Interviewer: The target is a polyketide cyclase from Mycobacteriaceae, with this sequence: MVELYNLELWNNQRYDLVDEIIADTMVRHEVGESHTLSRADARKRVEDMWEQFESLTFVLNSVIADEDGQHVAIVYDSTISAKDGSEFKIASIEVFKVVDGRITDVWNCGYGQGVWS

The starting design is a nanobody: QVQLQESGGGLVQAGGSLRLSCTTSGFTFGIYALSWFRQAPGEEREFVGAIIFVGLYTDYADSVEGRFTISRDNAKNTFYLQMNSLKTEDTAVYYCARSDDALLKGKREEDLSVWGQGTQVTVSS

How does it sit on the target?

Designer: All three binding loops take part. Numbering sequentially along each chain, the binder's Tyr32 in CDR1 hydrogen-bonds to the target's Glu30. In CDR2, Ile52, Leu56 and Tyr57 cover a largely nonpolar target patch around Phe53, Ala82 and Phe88. In CDR3, Arg98 and Asp101 form salt bridges with the target's Glu33 and Arg45, while Leu103, Leu104 and Lys105 lie against its Tyr111, Asp48, Met49 and Gln52. These structures and all changes in binding are computed, not measured.

Interviewer: What does Y57F do in CDR2?

Designer: It is predicted to be deleterious. Tyr57 rests against the target's Phe53, Ala82 and Phe88. Phenylalanine keeps the ring and drops only the hydroxyl, which suggests that group matters, but the variant cannot be placed reliably enough to show why.

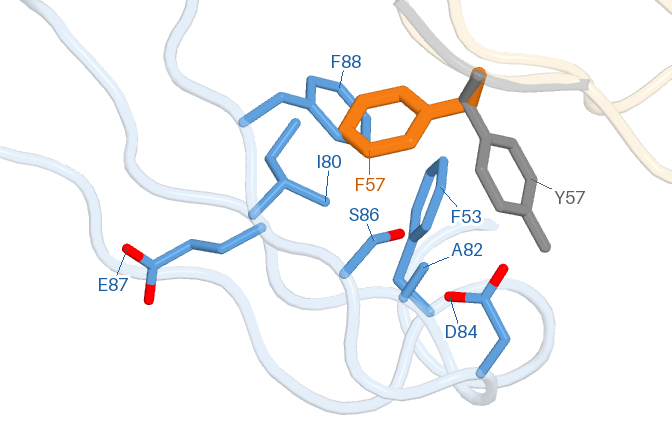
Y57F laid onto the earlier design's pose near target Phe53, Ala82, Asp84 and Phe88, with the old side chain gray, the new one orange and target residues blue. These views use one predicted model apiece and draw its polar contacts as dashes; only those that persist from model to model count as bonds in the text.

Interviewer: And K105N, in CDR3?

Designer: Predicted affinity is lower. Lys105 leans on the target's Gln52 and makes a backbone hydrogen bond to it. The shorter, polar asparagine may offer less packing surface, though its modelled position is too uncertain to confirm that.

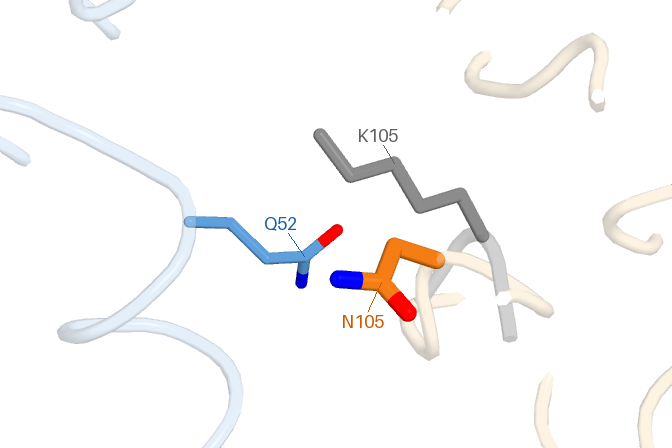
K105N beside the target's Gln52.

Interviewer: How does R98Y fare in the same loop?

Designer: The calculation disfavors it. Arg98 pairs with the target's Glu33, and neutral tyrosine cannot replace a salt bridge. That is a likely cause, although no dependable model of the new complex emerges.

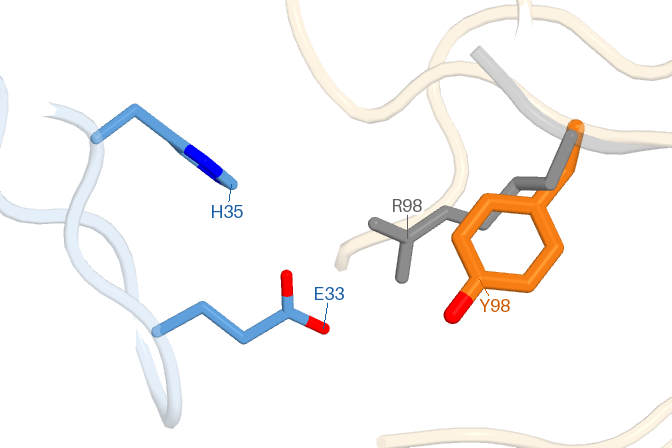
R98Y laid onto the earlier design's pose, with target Glu33 and His35.

Interviewer: What about nearby D100Q?

Designer: It is a predicted loss. Asp100 touches the target's His35 and sits close to the like-charged Glu33. Removing the charge might seem helpful, but glutamine is also longer, and without a trustworthy placement the loss goes unexplained.

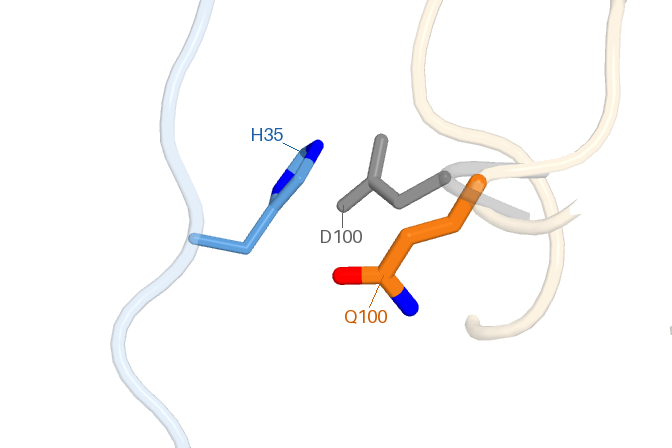
D100Q next to the target's His35.

Interviewer: What happens with I52L/Y57V in CDR2?

Designer: The pair is disfavored by the calculation. Both original residues meet the target's Phe53, and Tyr57 also covers its Ala82 and Phe88. Leucine moves a branch point and valine removes a ring, so the fit may suffer. The binding mode is uncertain, and neither swap can be blamed alone.

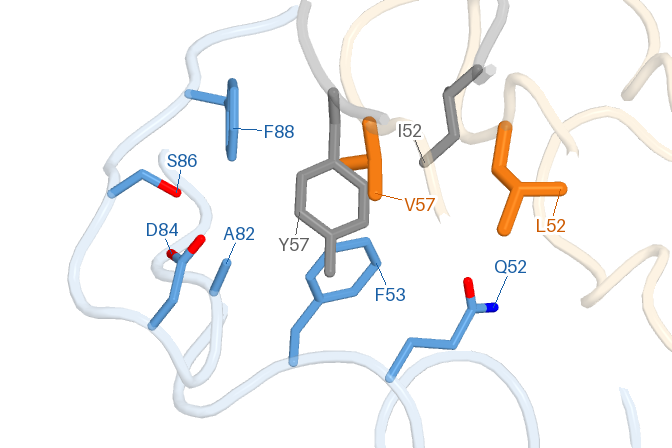
I52L/Y57V with target Gln52, Phe53, Ala82 and Phe88.

Interviewer: Back in CDR3, how about A102Y?

Designer: That swap is predicted to be deleterious. Ala102 only grazes the target's Tyr111. A large ring may be hard to accommodate there, but that is an inference, since the variant has no reliable pose.

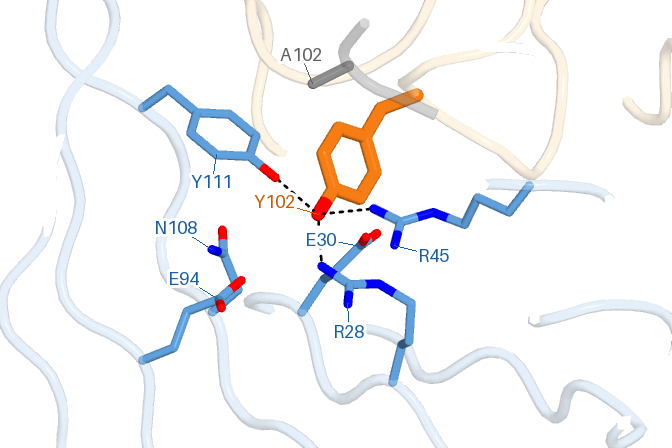
A102Y among target Glu30, Arg45, Asn108 and Tyr111.

Interviewer: And next door, L103V?

Designer: Predicted affinity falls, so the start remains the best design so far. Leu103 lies against the target's Tyr111. Valine is one carbon shorter and may not reach as well, though the model leaves its contacts unresolved.

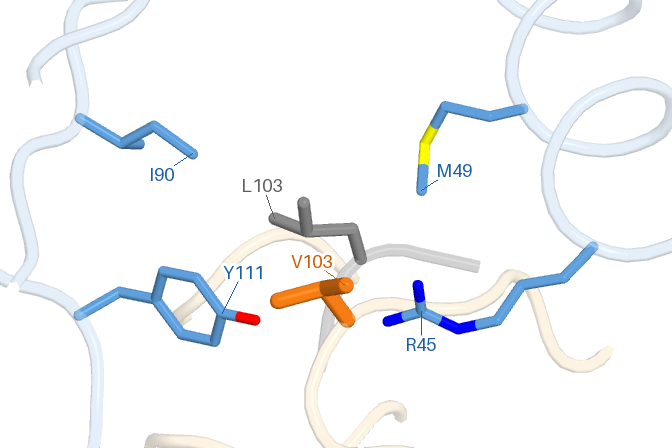
L103V with target Met49, Ile90 and Tyr111.

Interviewer: What does K105I do?

Designer: It brings a large predicted gain and becomes the best design so far. Isoleucine keeps both the packing and the backbone hydrogen bond with the target's Gln52, while the binder's Ile52 gains contact with target Phe88. The local contacts hardly explain so large a change. Since asparagine is disfavored here, merely losing the charge seems insufficient; a branched, nonpolar side chain may steady the loop.

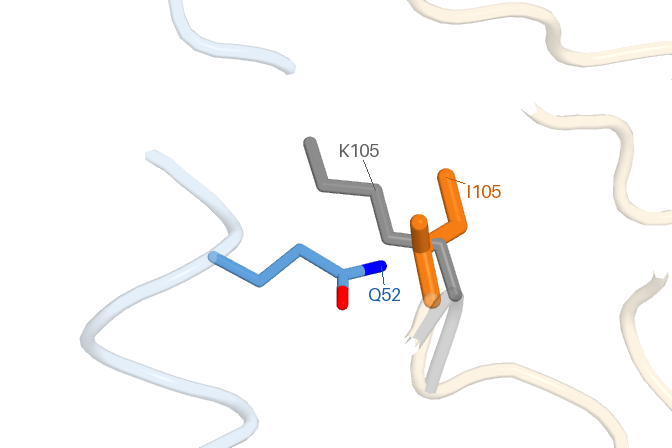
K105I beside the target's Gln52.

Interviewer: With Ile105 carried forward, what about D100N?

Designer: The modelled interface deteriorates. Asparagine stays against the target's His35 and removes the repulsion with its Glu33, but the binder's Leu104 loses contact with target Arg45. Both amides are disfavored as single swaps, so aspartate may help the loop hold its shape.

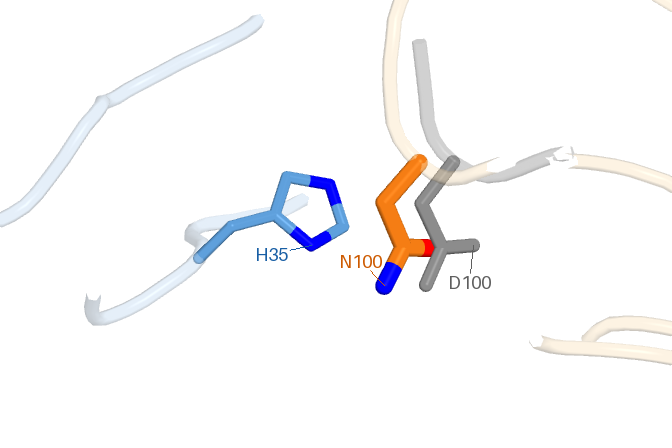
D100N next to the target's His35.

Interviewer: How does V54A turn out in CDR2?

Designer: Predicted affinity is far lower. In the best design so far, Val54 nestles against the target's Ile90 and Tyr111, whereas alanine makes no lasting contact. Nearby packing rearranges, and two hydrogen bonds disappear: binder Tyr32 to target Glu30, and the backbone bond between binder Leu103 and target Gln52. Valine's bulk seems to help seat the whole nanobody.

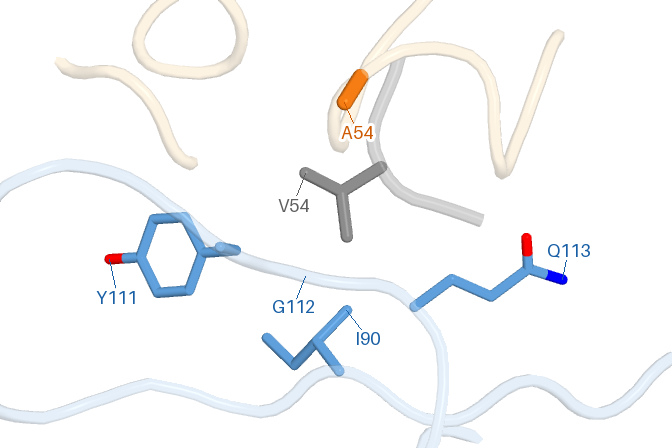
V54A with target Ile90, Tyr111, Gly112 and Gln113.

Interviewer: What about I31Y, in CDR1?

Designer: The modelled interface improves, and the swap is kept. Ile31 scarcely reaches the target's Val31, whereas tyrosine lies across its Glu30, Gly110 and Tyr111 and hydrogen-bonds to its Asn108. The ring appears to cover surface that isoleucine leaves unused.

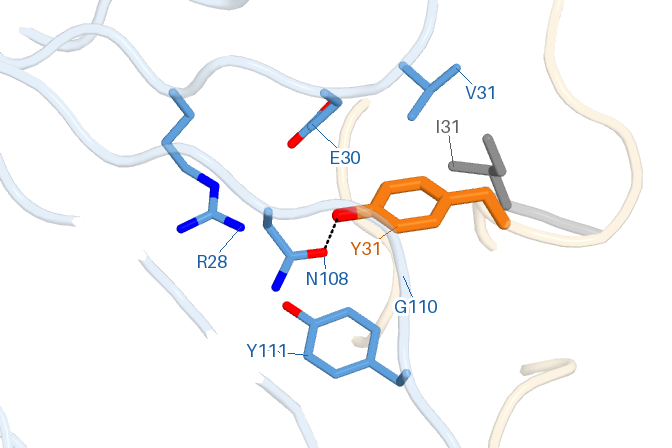
I31Y among target Glu30, Val31, Asn108, Gly110 and Tyr111.

Interviewer: On the design with Tyr31 and Ile105, what does L104E do?

Designer: It causes a large predicted loss. This CDR3 leucine spans the target's Arg45, Asp48 and Met49. Glutamate retains only the contact with Asp48, putting two negative charges together. The binder's Tyr32 and Leu103 also lose hydrogen bonds to target His35 and Gln52, respectively. Repulsion and lost nonpolar packing probably both contribute.

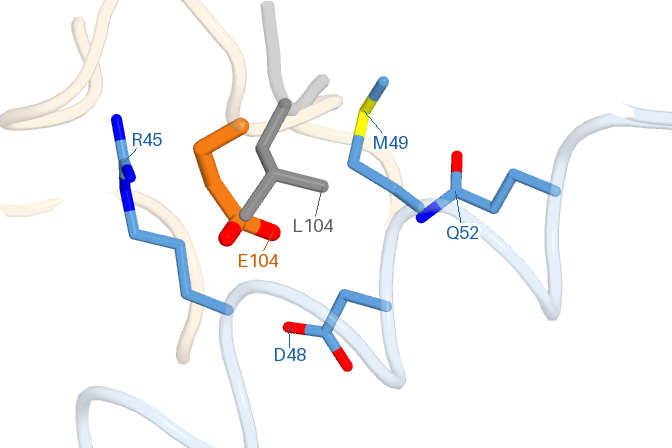
L104E with target Arg45, Asp48, Met49 and Gln52.

Interviewer: And A102M?

Designer: It is disfavored by the calculation. Ala102 now sits against the target's Tyr111, and methionine extends to its Glu30 and Gly110 too. Despite other additions, including a salt bridge from binder Arg108 to target Asp48, the binder's Tyr31 and Leu104 lose their respective contacts with target Tyr111 and Arg45. With tyrosine also disfavored at 102, bulk here may crowd the neighbors.

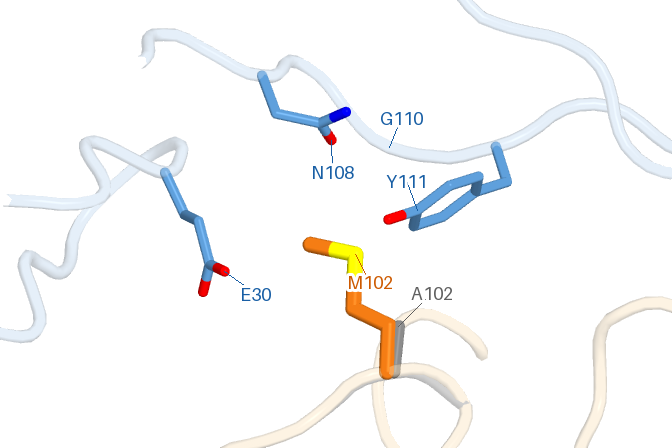
A102M near target Glu30, Asn108, Gly110 and Tyr111.

Interviewer: How does R98H compare?

Designer: It is predicted to be strongly deleterious. Histidine is shorter than arginine and mostly uncharged, so it is unlikely to sustain the salt bridge to the target's Glu33. The variant cannot be positioned with confidence, but both replacements at 98 point to a need for a long, positive side chain.

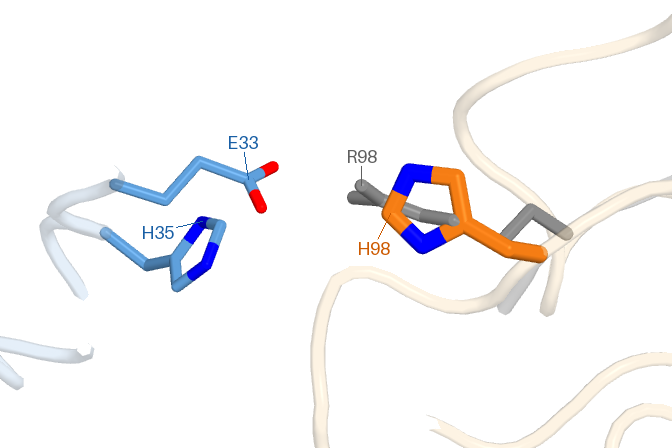
R98H with the target's Glu33 and His35.

Interviewer: What comes of L103F?

Designer: Predicted affinity is lower. In the best design so far, Leu103 touches the target's Met49 and makes a backbone hydrogen bond to its Gln52. Phenylalanine reaches target Trp10, Met49, Ile90 and Tyr111, but that bond is lost, as is the one from binder Tyr32 to target His35. The extra packing may come at the cost of shifting the loop. Given the valine result, leucine seems the best-fitting size.

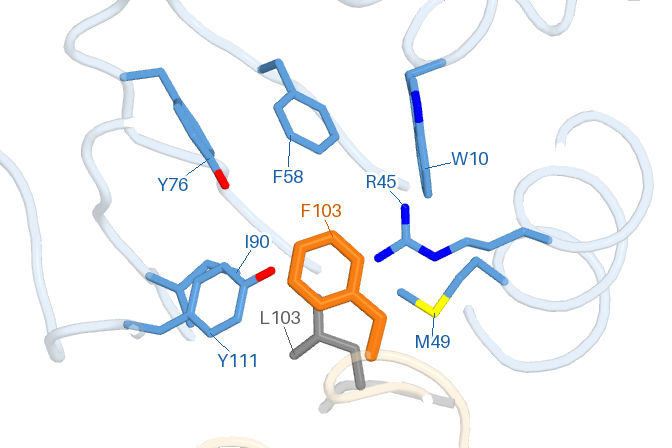
L103F among target Trp10, Met49, Ile90 and Tyr111.

Interviewer: And the double swap D100N/D101E?

Designer: This step is predicted to be neutral and is not carried forward. Asn100 keeps contact with the target's His35 without repelling its Glu33. Glu101 preserves the salt bridge to target Arg45 and adds packing there, while binder Leu103 picks up target Tyr111. Glutamate might offset the cost of D100N, but the background has changed since that single swap, so this is tentative.

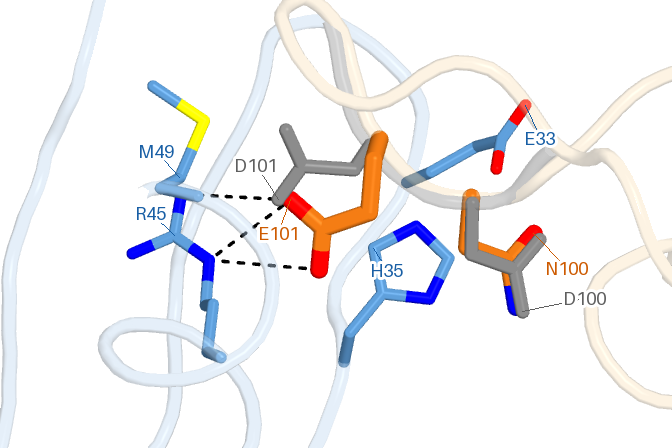
D100N/D101E with target Glu33, His35, Arg45 and Met49.

Interviewer: What about Y31F/L56D, across CDR1 and CDR2?

Designer: Together they are predicted to be beneficial, and both are kept. Phe31 retains the ring's contacts with target Glu30, Gly110 and Tyr111, giving up the hydrogen bond to Asn108. Leu56 by now only brushes the target's Gln113, and aspartate has no steady partner, so a polar residue may suit that spot. The binder's Val54 gains target Gly112 and Gln113, while its Tyr57 loses target Phe53. Neither swap can be credited separately.

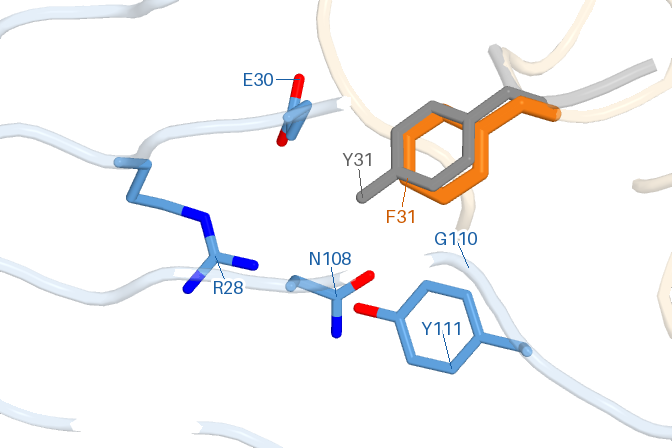
Y31F near target Glu30, Asn108, Gly110 and Tyr111.

Interviewer: Which design comes out best overall?

Designer: The one carrying I31F/L56D/K105I relative to the start. Its predicted affinity is far higher, and its interface is modelled with confidence. Its sequence is: QVQLQESGGGLVQAGGSLRLSCTTSGFTFGFYALSWFRQAPGEEREFVGAIIFVGDYTDYADSVEGRFTISRDNAKNTFYLQMNSLKTEDTAVYYCARSDDALLIGKREEDLSVWGQGTQVTVSS

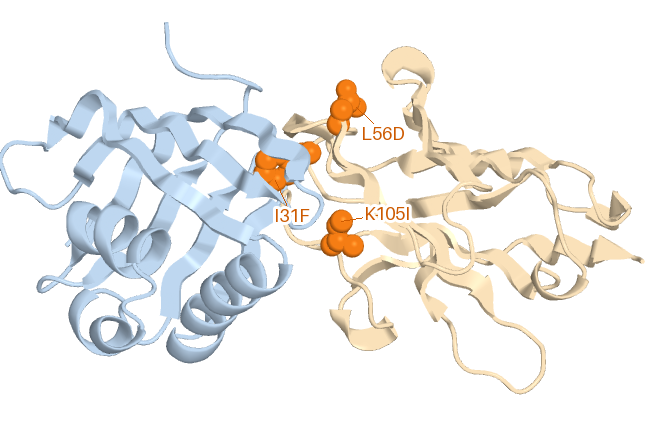
The whole final complex, with the target pale blue, the binder pale orange and the side chains that differ from the start as orange spheres.

Interviewer: So what does this target want from a binder?

Designer: The predictions favor well-fitted nonpolar side chains supported by a few polar links. In CDR1, that means an aromatic ring at 31 over the target's Glu30, Gly110 and Tyr111, with the hydroxyl apparently optional. Beside it, the binder's Tyr32 hydrogen-bonds to target Glu30, Glu33 and His35. In CDR2, they favor valine at 54 against target Ile90 and Tyr111, and tyrosine at 57 against target Ala82 and Phe88, while 56 need not be hydrophobic.

In CDR3, they favor arginine at 98 for the target's Glu33 and retain an acid at 101 for its Arg45. Alanine at 102, leucines at 103 and 104, and isoleucine at 105 complete the loop, the last three following the target helix that bears Met49 and Gln52.

The largest predicted losses come from shrinking binder Val54, replacing Arg98 with histidine, or putting an acid at 104 beside the target's Asp48. The calculation also disfavors enlarging 102, resizing 103, or turning Asp100 into an amide on its own. Extra contacts or the removal of an apparent repulsion need not bring a predicted gain when neighboring interactions are lost.